# Fitting a nanobody to the helices of a PadR-like regulator

The target's only tryptophan lay at the binding site, among helices bearing leucines, isoleucines and several charged residues. That target was a PadR-like family transcriptional regulator from the Terrabacteria group, and the binder was a nanobody (VHH).

Target sequence: MNTQFKKGIIELCVLKIVSNKDMYGFEVIENISKEIAVNENTIYPILRRLTKQDFFETYTESMSIGAPRKYYKITDTGLTHLHEAEVEWSSFLESVSRVLGGHSYEN

Starting binder: QLQLVESGGGLVQAGGSMRLSCAASGSIIGKVMGWHRQAPGKQRELVAAIFALITAYDDSVKGRFTISRDNTKNTVYLQMNSLKVEDTAVYYCARRDFPNLNADYWGQGTQVTVSS

Modelled complex:
């Protein structure tokens, strides 16, 4: 798989999952792992980049026990980007699935 | 080897609903899963596909069919509502290791018959 292509899919999934609920980094990893095999080395750079692009904002929540948690929250700019990306990826998925499934294959 | 087993097909009246299931013998995480159908004398055509959190549908089924999955059960679903006689076909589950085009897996199919 092209590295940039795979990264784009994972970024979309991160945007989508965080759009449903503010999350801290490990929580994002747990939820994304249900959809695509990923780890910290993949997810944290994505979270940093999306925050730098103003698609996420962050806040820190104090905990009674343990280190403070850094939460990611999708911005209005991030939501707009998410919706545009969803349309583009759905169209791509349909096109690829139609072309490949249209060939006659031996079963 | 990976196996895909469809179930839930049968006879249903037009306007009715039916849910198809596809059980995979291996993980579906990170795979393109889809439903295709083949009516008598026609080529197999796309019905719906799902990849991670992205879905896509053929225009003929949009608003009537919903693809979903449960990755913990390695199972893909197709909820079919407002069924029409023209939906009559054998429905096939597919797993594609996109973008690795060397490995496409197909189930045996389940018959869906919509009577008027």
């Amino acid at each position: 798989m092209n590295t940039q292509f795979k990264k784009g899919i994972i970024e979309l999934c991160v945007l989508k999952i965080v759009s449903n609920k503010d999350m801290y980094g490990f929580e994002v990893i747990e939820n994304i792992s249900k959809e695509i095999a990923v780890n910290e080395n993949t997810i944290y750079p994505i979270l940093r980049r999306l925050t730098k692009q103003d698609f996420f904002e962050t806040y820190t929540e104090s905990m009674s026990i343990g280190a403070p948690r850094k939460y990611y929250k999708i911005t209005d700019t991030g939501l707009t980007h998410l919706h545009e990306a969803e349309v583009e990826w759905s169209s791509f998925l349909e096109s690829v699935s139609r072309v490949l499934g249209g060939h006659s294959y031996e079963n | 080897q990976l196996q895909l087993v469809e179930s839930g097909g049968g006879l249903v009246q037009a306007g009715g609903s039916m849910r198809l299931s596809c059980a995979a013998s291996g993980s579906i995480i990170g795979k393109v899963m889809g439903w295709h159908r083949q009516a008598p004398g026609k080529q197999r055509e796309l019905v719906a596909a799902i990849f991670a959190l992205i879905t896509a549908y053929d225009d003929s089924v949009k608003g009537r069919f919903t693809i979903s999955r449960d990755n913990t059960k390695n199972t893909v679903y197709l909820q079919m509502n407002s069924l029409k006689v023209e939906d009559t076909a054998v429905y096939y589950c597919a797993r594609r290791d996109f973008p690795n085009l060397n490995a496409d897996y197909w189930g045996q199919g389940t018959q869906v018959t919509v009577s008027s």

Nothing was measured at the bench: all structures and outcomes were computed. Numbering ran sequentially along each chain, without an antibody scheme.

At the start, the binder's CDR2 lay against target W89 and its hydrophobic neighbours, CDR1 met target E35 and I36, and CDR3 reached the target's N-terminus. A script made each variant by swapping residues in the incumbent, the best design so far.

## The hydrophobic face and the target's N-terminus

In the starting binder, F51W with I54E sharply reduced predicted binding. Binder F51 had rested on target I9 and L93, and binder I54 on target L12, W89, S90 and L93. The variant could not be placed reliably. Burying a charge or crowding the interface with a larger ring could each explain this, but the swaps were not separated.

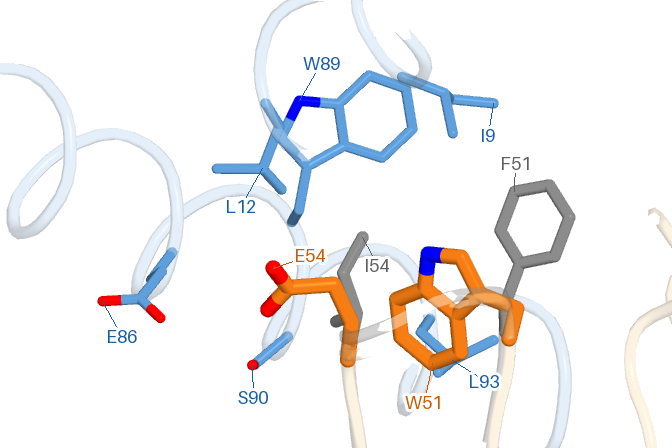
F51W and I54E laid onto the earlier pose near target I9, L12, W89 and L93, with old side chains gray, new ones orange and target residues blue. In every panel, a dashed line is a polar contact in that particular model; a bond that most other predictions lack is treated as absent in the text.

The prediction for F98I was a large setback. Binder F98 had nestled against target F5, F92 and V96, and with isoleucine no dependable complex emerged. The smaller side chain presumably could not replace that aromatic packing in this loop.

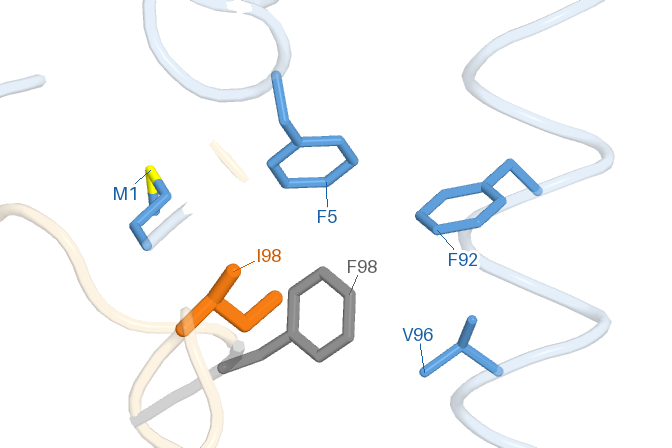
F98I laid onto the earlier pose, beside target M1, F5, F92 and V96.

When the binder took on F98I and P99D together, its predicted engagement was enhanced, and this variant became the incumbent. Binder I98 touched target M1 and F5, giving up F92 and V96. Binder D99 kept the proline's contact with target M1 and added a hydrogen bond to its backbone. Since F98I alone had fared badly, P99D made the difference in that background, perhaps by anchoring the loop or freeing its backbone.

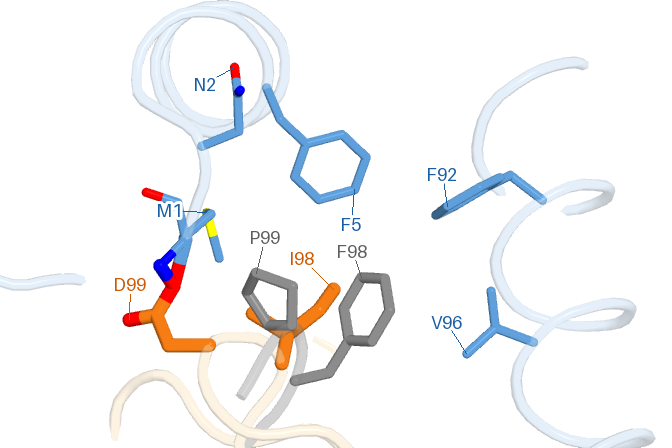
F98I and P99D beside target M1, N2, F5, F92 and V96.

The variant with A49Y and I98L was expected to bind far more weakly than the incumbent. Binder A49 had sat against target L93, and binder I98 against target M1 and F5. Tyrosine may have been too large for the alanine's space, but with no trustworthy structure, the leucine could not be cleared of blame.

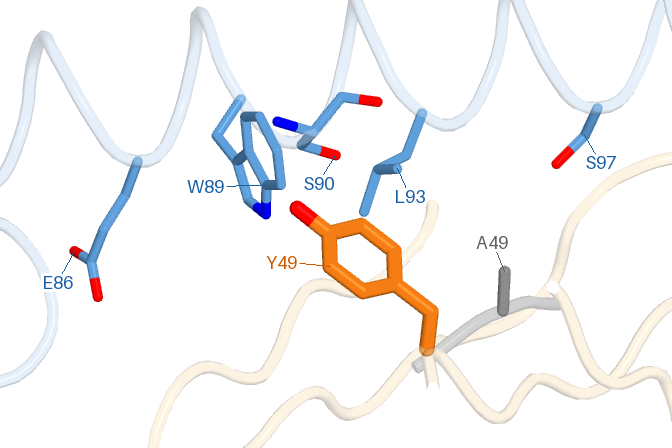
A49Y among target W89, S90, L93 and S97.

## The target loop at I36 and the helix beneath CDR2

In this binder, I29Y boosted predicted binding and was carried forward. Binder I29 had only grazed target K34, E35 and I36. Tyrosine lay against E35 and I36 and hydrogen-bonded to the target backbone at S33, I36 and A37. Its reach and polar tip seemed to suit the end of a helix, where backbone groups often lack partners.

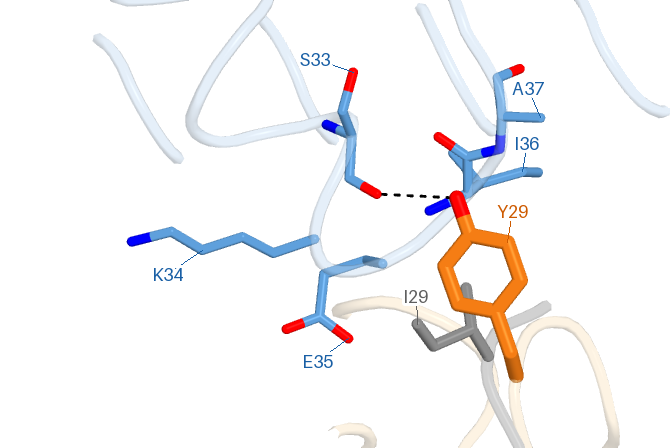
I29Y beside target S33 through A37.

For A56F with D99K, the computed verdict was a severe setback. Binder A56 had fitted against target L93 and E94, while binder D99 had bonded to the backbone of target M1. No credible arrangement replaced these contacts. Bulk against the helix and a reversed charge near the N-terminus were both plausible causes.

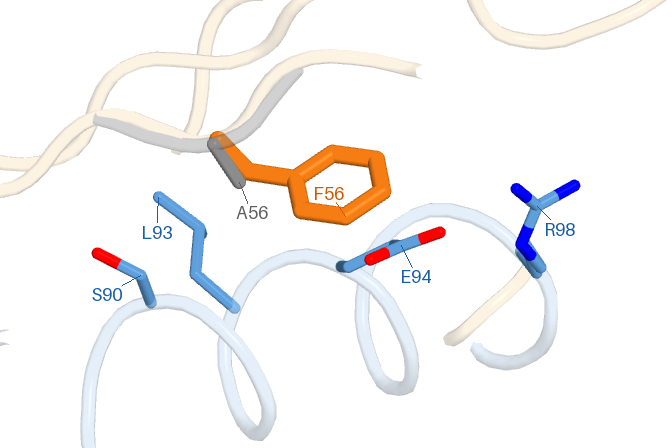
A56F laid onto the earlier pose, near target S90, L93, E94 and R98.

With Y29D and I50L, the binder's modelled engagement was badly impaired. Binder D29 lost the tyrosine's hydrogen bonds and merely brushed target E35, I36 and A37. Binder position 50 stayed marginal to target L93, and binder A52 gained contact with target I36. The aspartate was the likelier culprit, being short and ill matched to backbone carbonyls and a glutamate, though it was not tested alone.

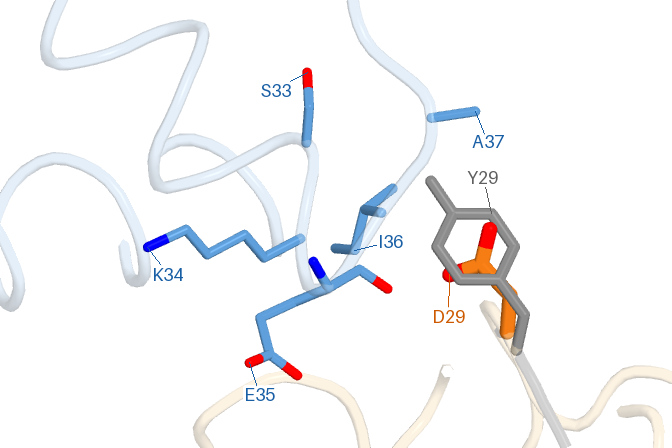
Y29D beside target S33 through A37.

The variant carrying I50N and F51G was predicted to bind much more weakly than the incumbent. Binder I50 had hardly reached target L93, whereas binder F51 had covered target M1, I9 and L93. The new complex was too uncertain to interpret, but removing both hydrophobic side chains may have cost packing and loosened CDR2.

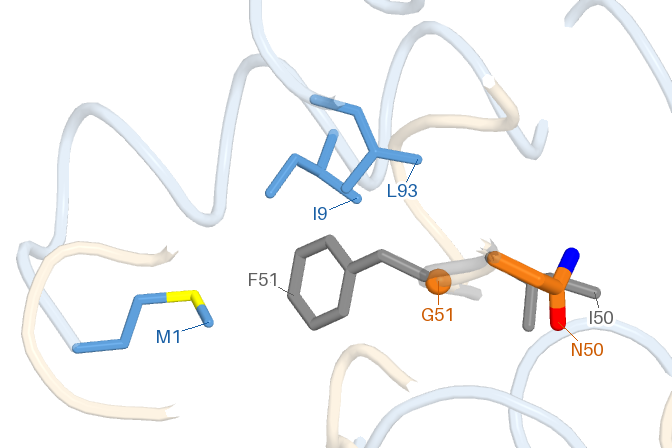
I50N and F51G laid onto the earlier pose, near target M1, I9 and L93.

On its own, F51V strengthened predicted binding and joined the incumbent. Valine kept target I9 and L93 while releasing M1. Elsewhere, binder I54 traded target W89 and L93 for C13, binder V32 left target L93, binder I98 reached target K6, and binder D99 gained a backbone hydrogen bond to target N2. A compact hydrophobic residue apparently let the interface settle differently.

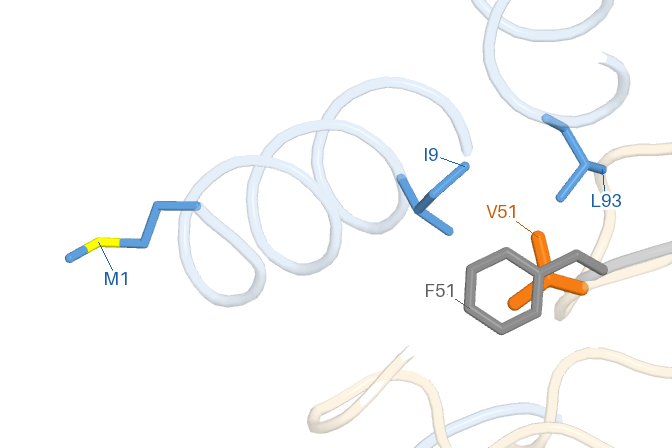
F51V beside target M1, I9 and L93.

L53S with T55V amounted to a large predicted setback. Binder L53 had leaned on target C13 and E35, which serine scarcely reached. The backbone hydrogen bond from binder position 55 to target S90 also vanished, as did contact between binder I54 and target I9. Valine has the same backbone groups as threonine, so the broken bond suggested a local shift, which either swap could have caused.

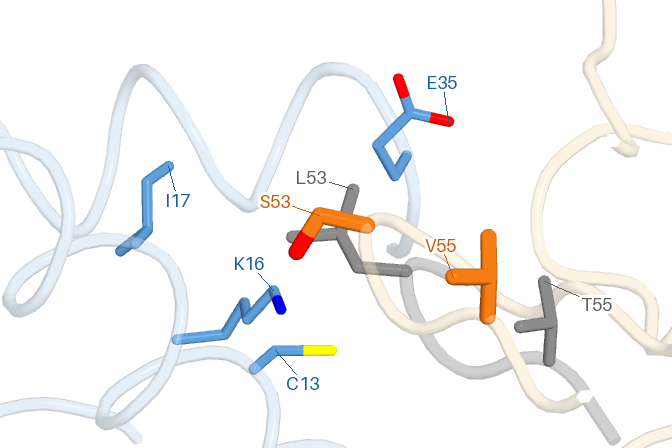
L53S and T55V, with target C13, K16, I17 and E35.

## The flanks of CDR3 and CDR2

Once the binder took on L101H, its predicted engagement was impaired. Binder L101 had touched target N2 and V96, but histidine found no lasting partner. Binder D99 also lost its hydrogen bond to target N2 and a salt bridge to target K6, suggesting that the leucine had helped position the loop.

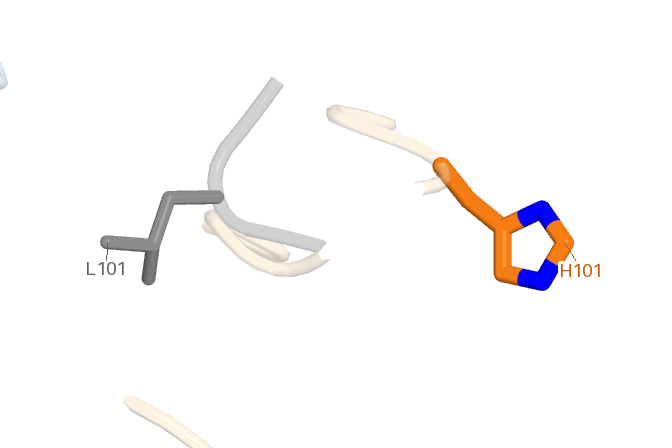
L101H, with the old binder laid onto the new pose and no target residue close enough to draw.

The Y57P variant showed weaker computed binding than the incumbent. Binder Y57 had only skimmed target E94, and proline made no persistent contact, so the contacts explained little. Proline may have strained the neighbouring backbone.

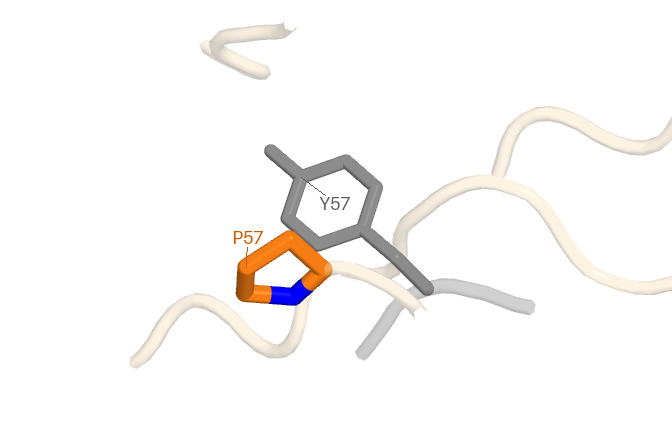
Y57P, with no target residue close enough to draw.

In this binder, D58P with N102D left predicted binding about the same, and the incumbent stayed. Binder D58 had formed a salt bridge with target R98 while lying near the like charge of target E94. Proline removed attraction and repulsion together, which may have cancelled out. Binder D102 just brushed target L100, and the hydrogen bond from binder T55 to target S90 was lost without evident net cost.

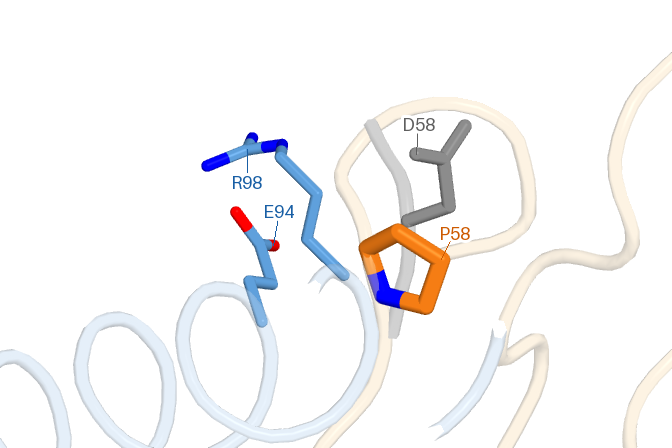
D58P beside target E94 and R98.

## The patch around target C13 and the loops on either side

The forecast for L53E was a major setback. Binder L53 had rested on target C13 and E35, and the glutamate variant gave no reliable binding mode. A negative charge probably suited neither the nonpolar part of this patch nor the nearby target E35.

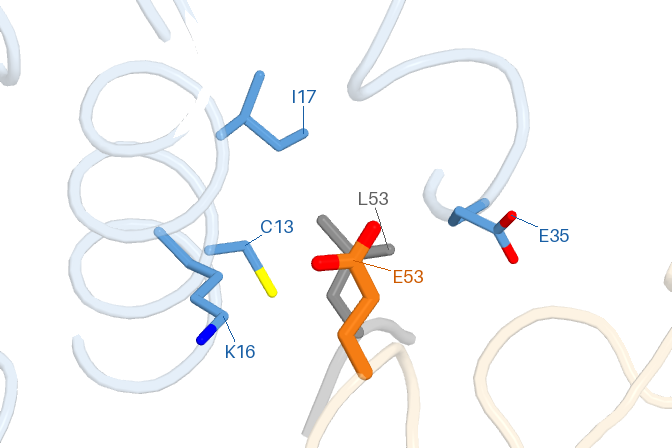
L53E among target C13, K16, I17 and E35.

Given L53F and D99F, the binder was predicted to engage far less well. The swaps replaced both the leucine facing target C13 and the aspartate bonded to target N2 and K6, and the binder's placement became uncertain. Crowding at the first site, lost polar bonds at the second, or both might have been responsible.

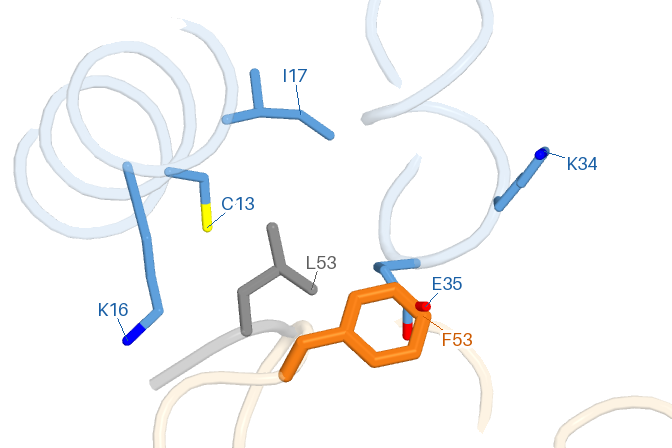
L53F laid onto the earlier pose, near target C13, K16, I17 and E35.

The N100P variant was expected to bind more weakly than the incumbent. Binder N100 had made only glancing contact with target N2, and proline held none. However, binder I98 lost target K6 and binder D99 lost its hydrogen bond to target N2, while contacts elsewhere rearranged. Proline probably acted by reshaping CDR3.

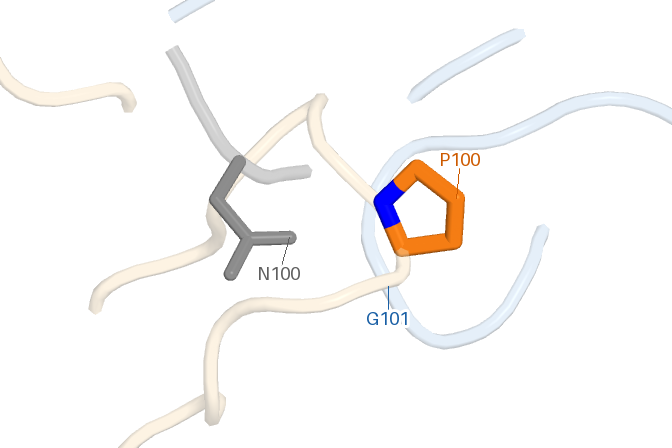
N100P near target G101, with the old binder laid onto the new pose.

In this binder, A52I greatly reduced predicted binding. Binder A52 had lightly touched target I9, C13, E35 and I36, and isoleucine pressed against them all. The added contacts did not explain the decline, although the space may have been too tight for a branched side chain.

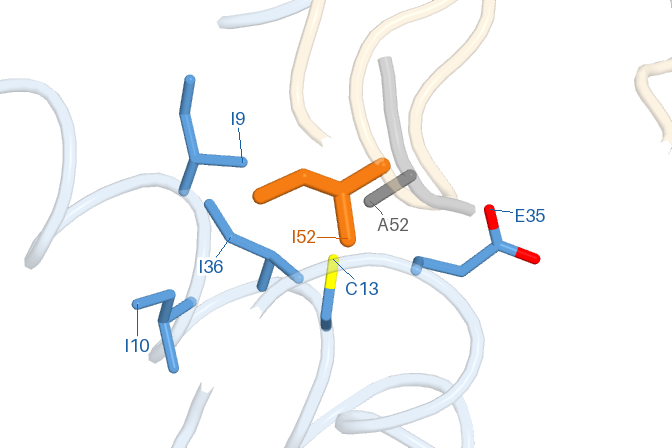
A52I among target I9, I10, C13, E35 and I36.

L53H with R96M came out as a heavy setback in the prediction. Binder H53 met target I17 in place of C13 and E35, and binder M96 lost the arginine's contact with target L100. The binder shifted on the target, and its T55 no longer bonded to target S90. Either swap could have prompted the movement.

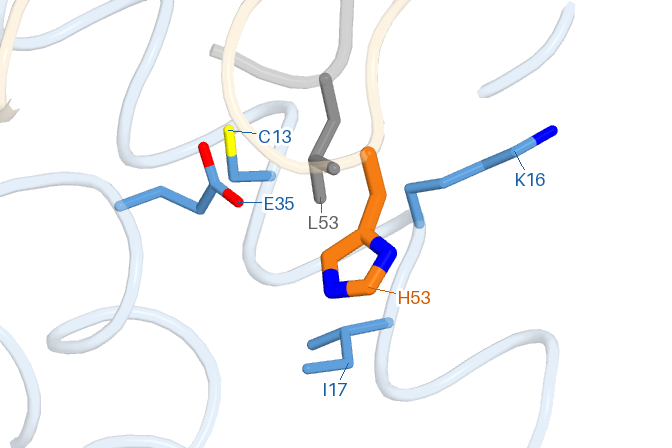
L53H among target C13, K16, I17 and E35.

When the binder took on Y29L and I54V, its modelled engagement was enhanced, and both swaps were kept. Binder L29 gave up the tyrosine's hydrogen bonds but still lay against target E35, I36 and A37. Binder V54 kept target I9 and L12, left C13, and regained W89, S90 and L93. Binder R69 also gained a hydrogen bond to the backbone of target E35. Better seating of CDR2 may have offset the lost bonds, but neither swap could be credited alone.

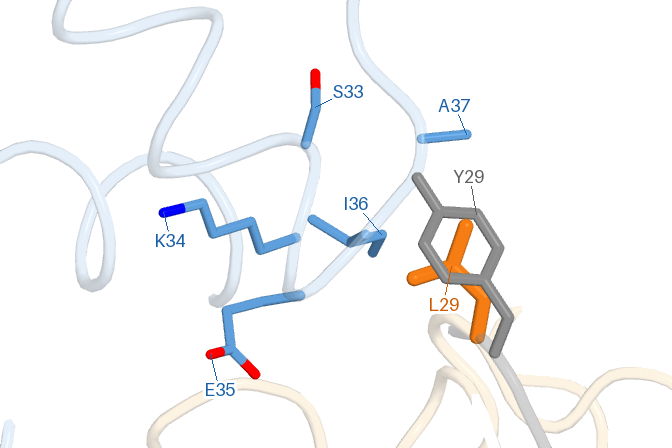
Y29L beside target S33 through A37.

## What this target wanted from a binder

That last variant was the best overall, with a confidently modelled interface and far better predicted binding than the start. Its net changes were I29L, F51V, I54V, F98I and P99D.

Final binder: QLQLVESGGGLVQAGGSMRLSCAASGSILGKVMGWHRQAPGKQRELVAAIVALVTAYDDSVKGRFTISRDNTKNTVYLQMNSLKVEDTAVYYCARRDIDNLNADYWGQGTQVTVSS

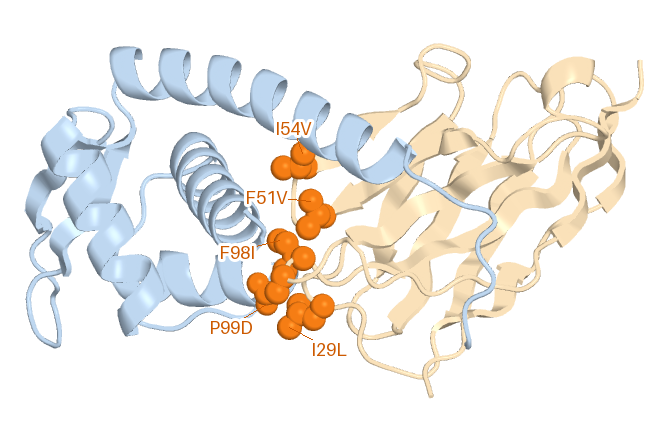
The final complex, with the target pale blue, the binder pale orange and side chains that differ from the start as orange spheres.

The predictions favored modest hydrophobic side chains in CDR2: valines at binder positions 51 and 54 over target I9 and L93, with the latter also reaching W89, and leucine at binder position 53 against target C13. Alanine remained at binder positions 49, 52 and 56, although only at 52 was extra bulk tested alone.

Around this core, they favored tyrosine or leucine at binder position 29 against the target's I36 loop. At the target's N-terminus they favored binder I98 accompanied by D99, which bonded to target N2 and K6, with leucine at binder position 101. The binder's framework contributed too, with L46 against target E94, S97 and R98 and with R69 paired to target E35, though neither position was varied.

The predictions disfavored glutamate at binder position 53, histidine at 101, and proline at 57 or 100. Paired swaps gave less direct warnings against acids at binder positions 29 and 54, glycine at 51, polar or aromatic residues at 53, and lysine or phenylalanine at 99. Overall, they favored compact nonpolar side chains against the helices, with charges placed at the edges beside opposite charges on the target.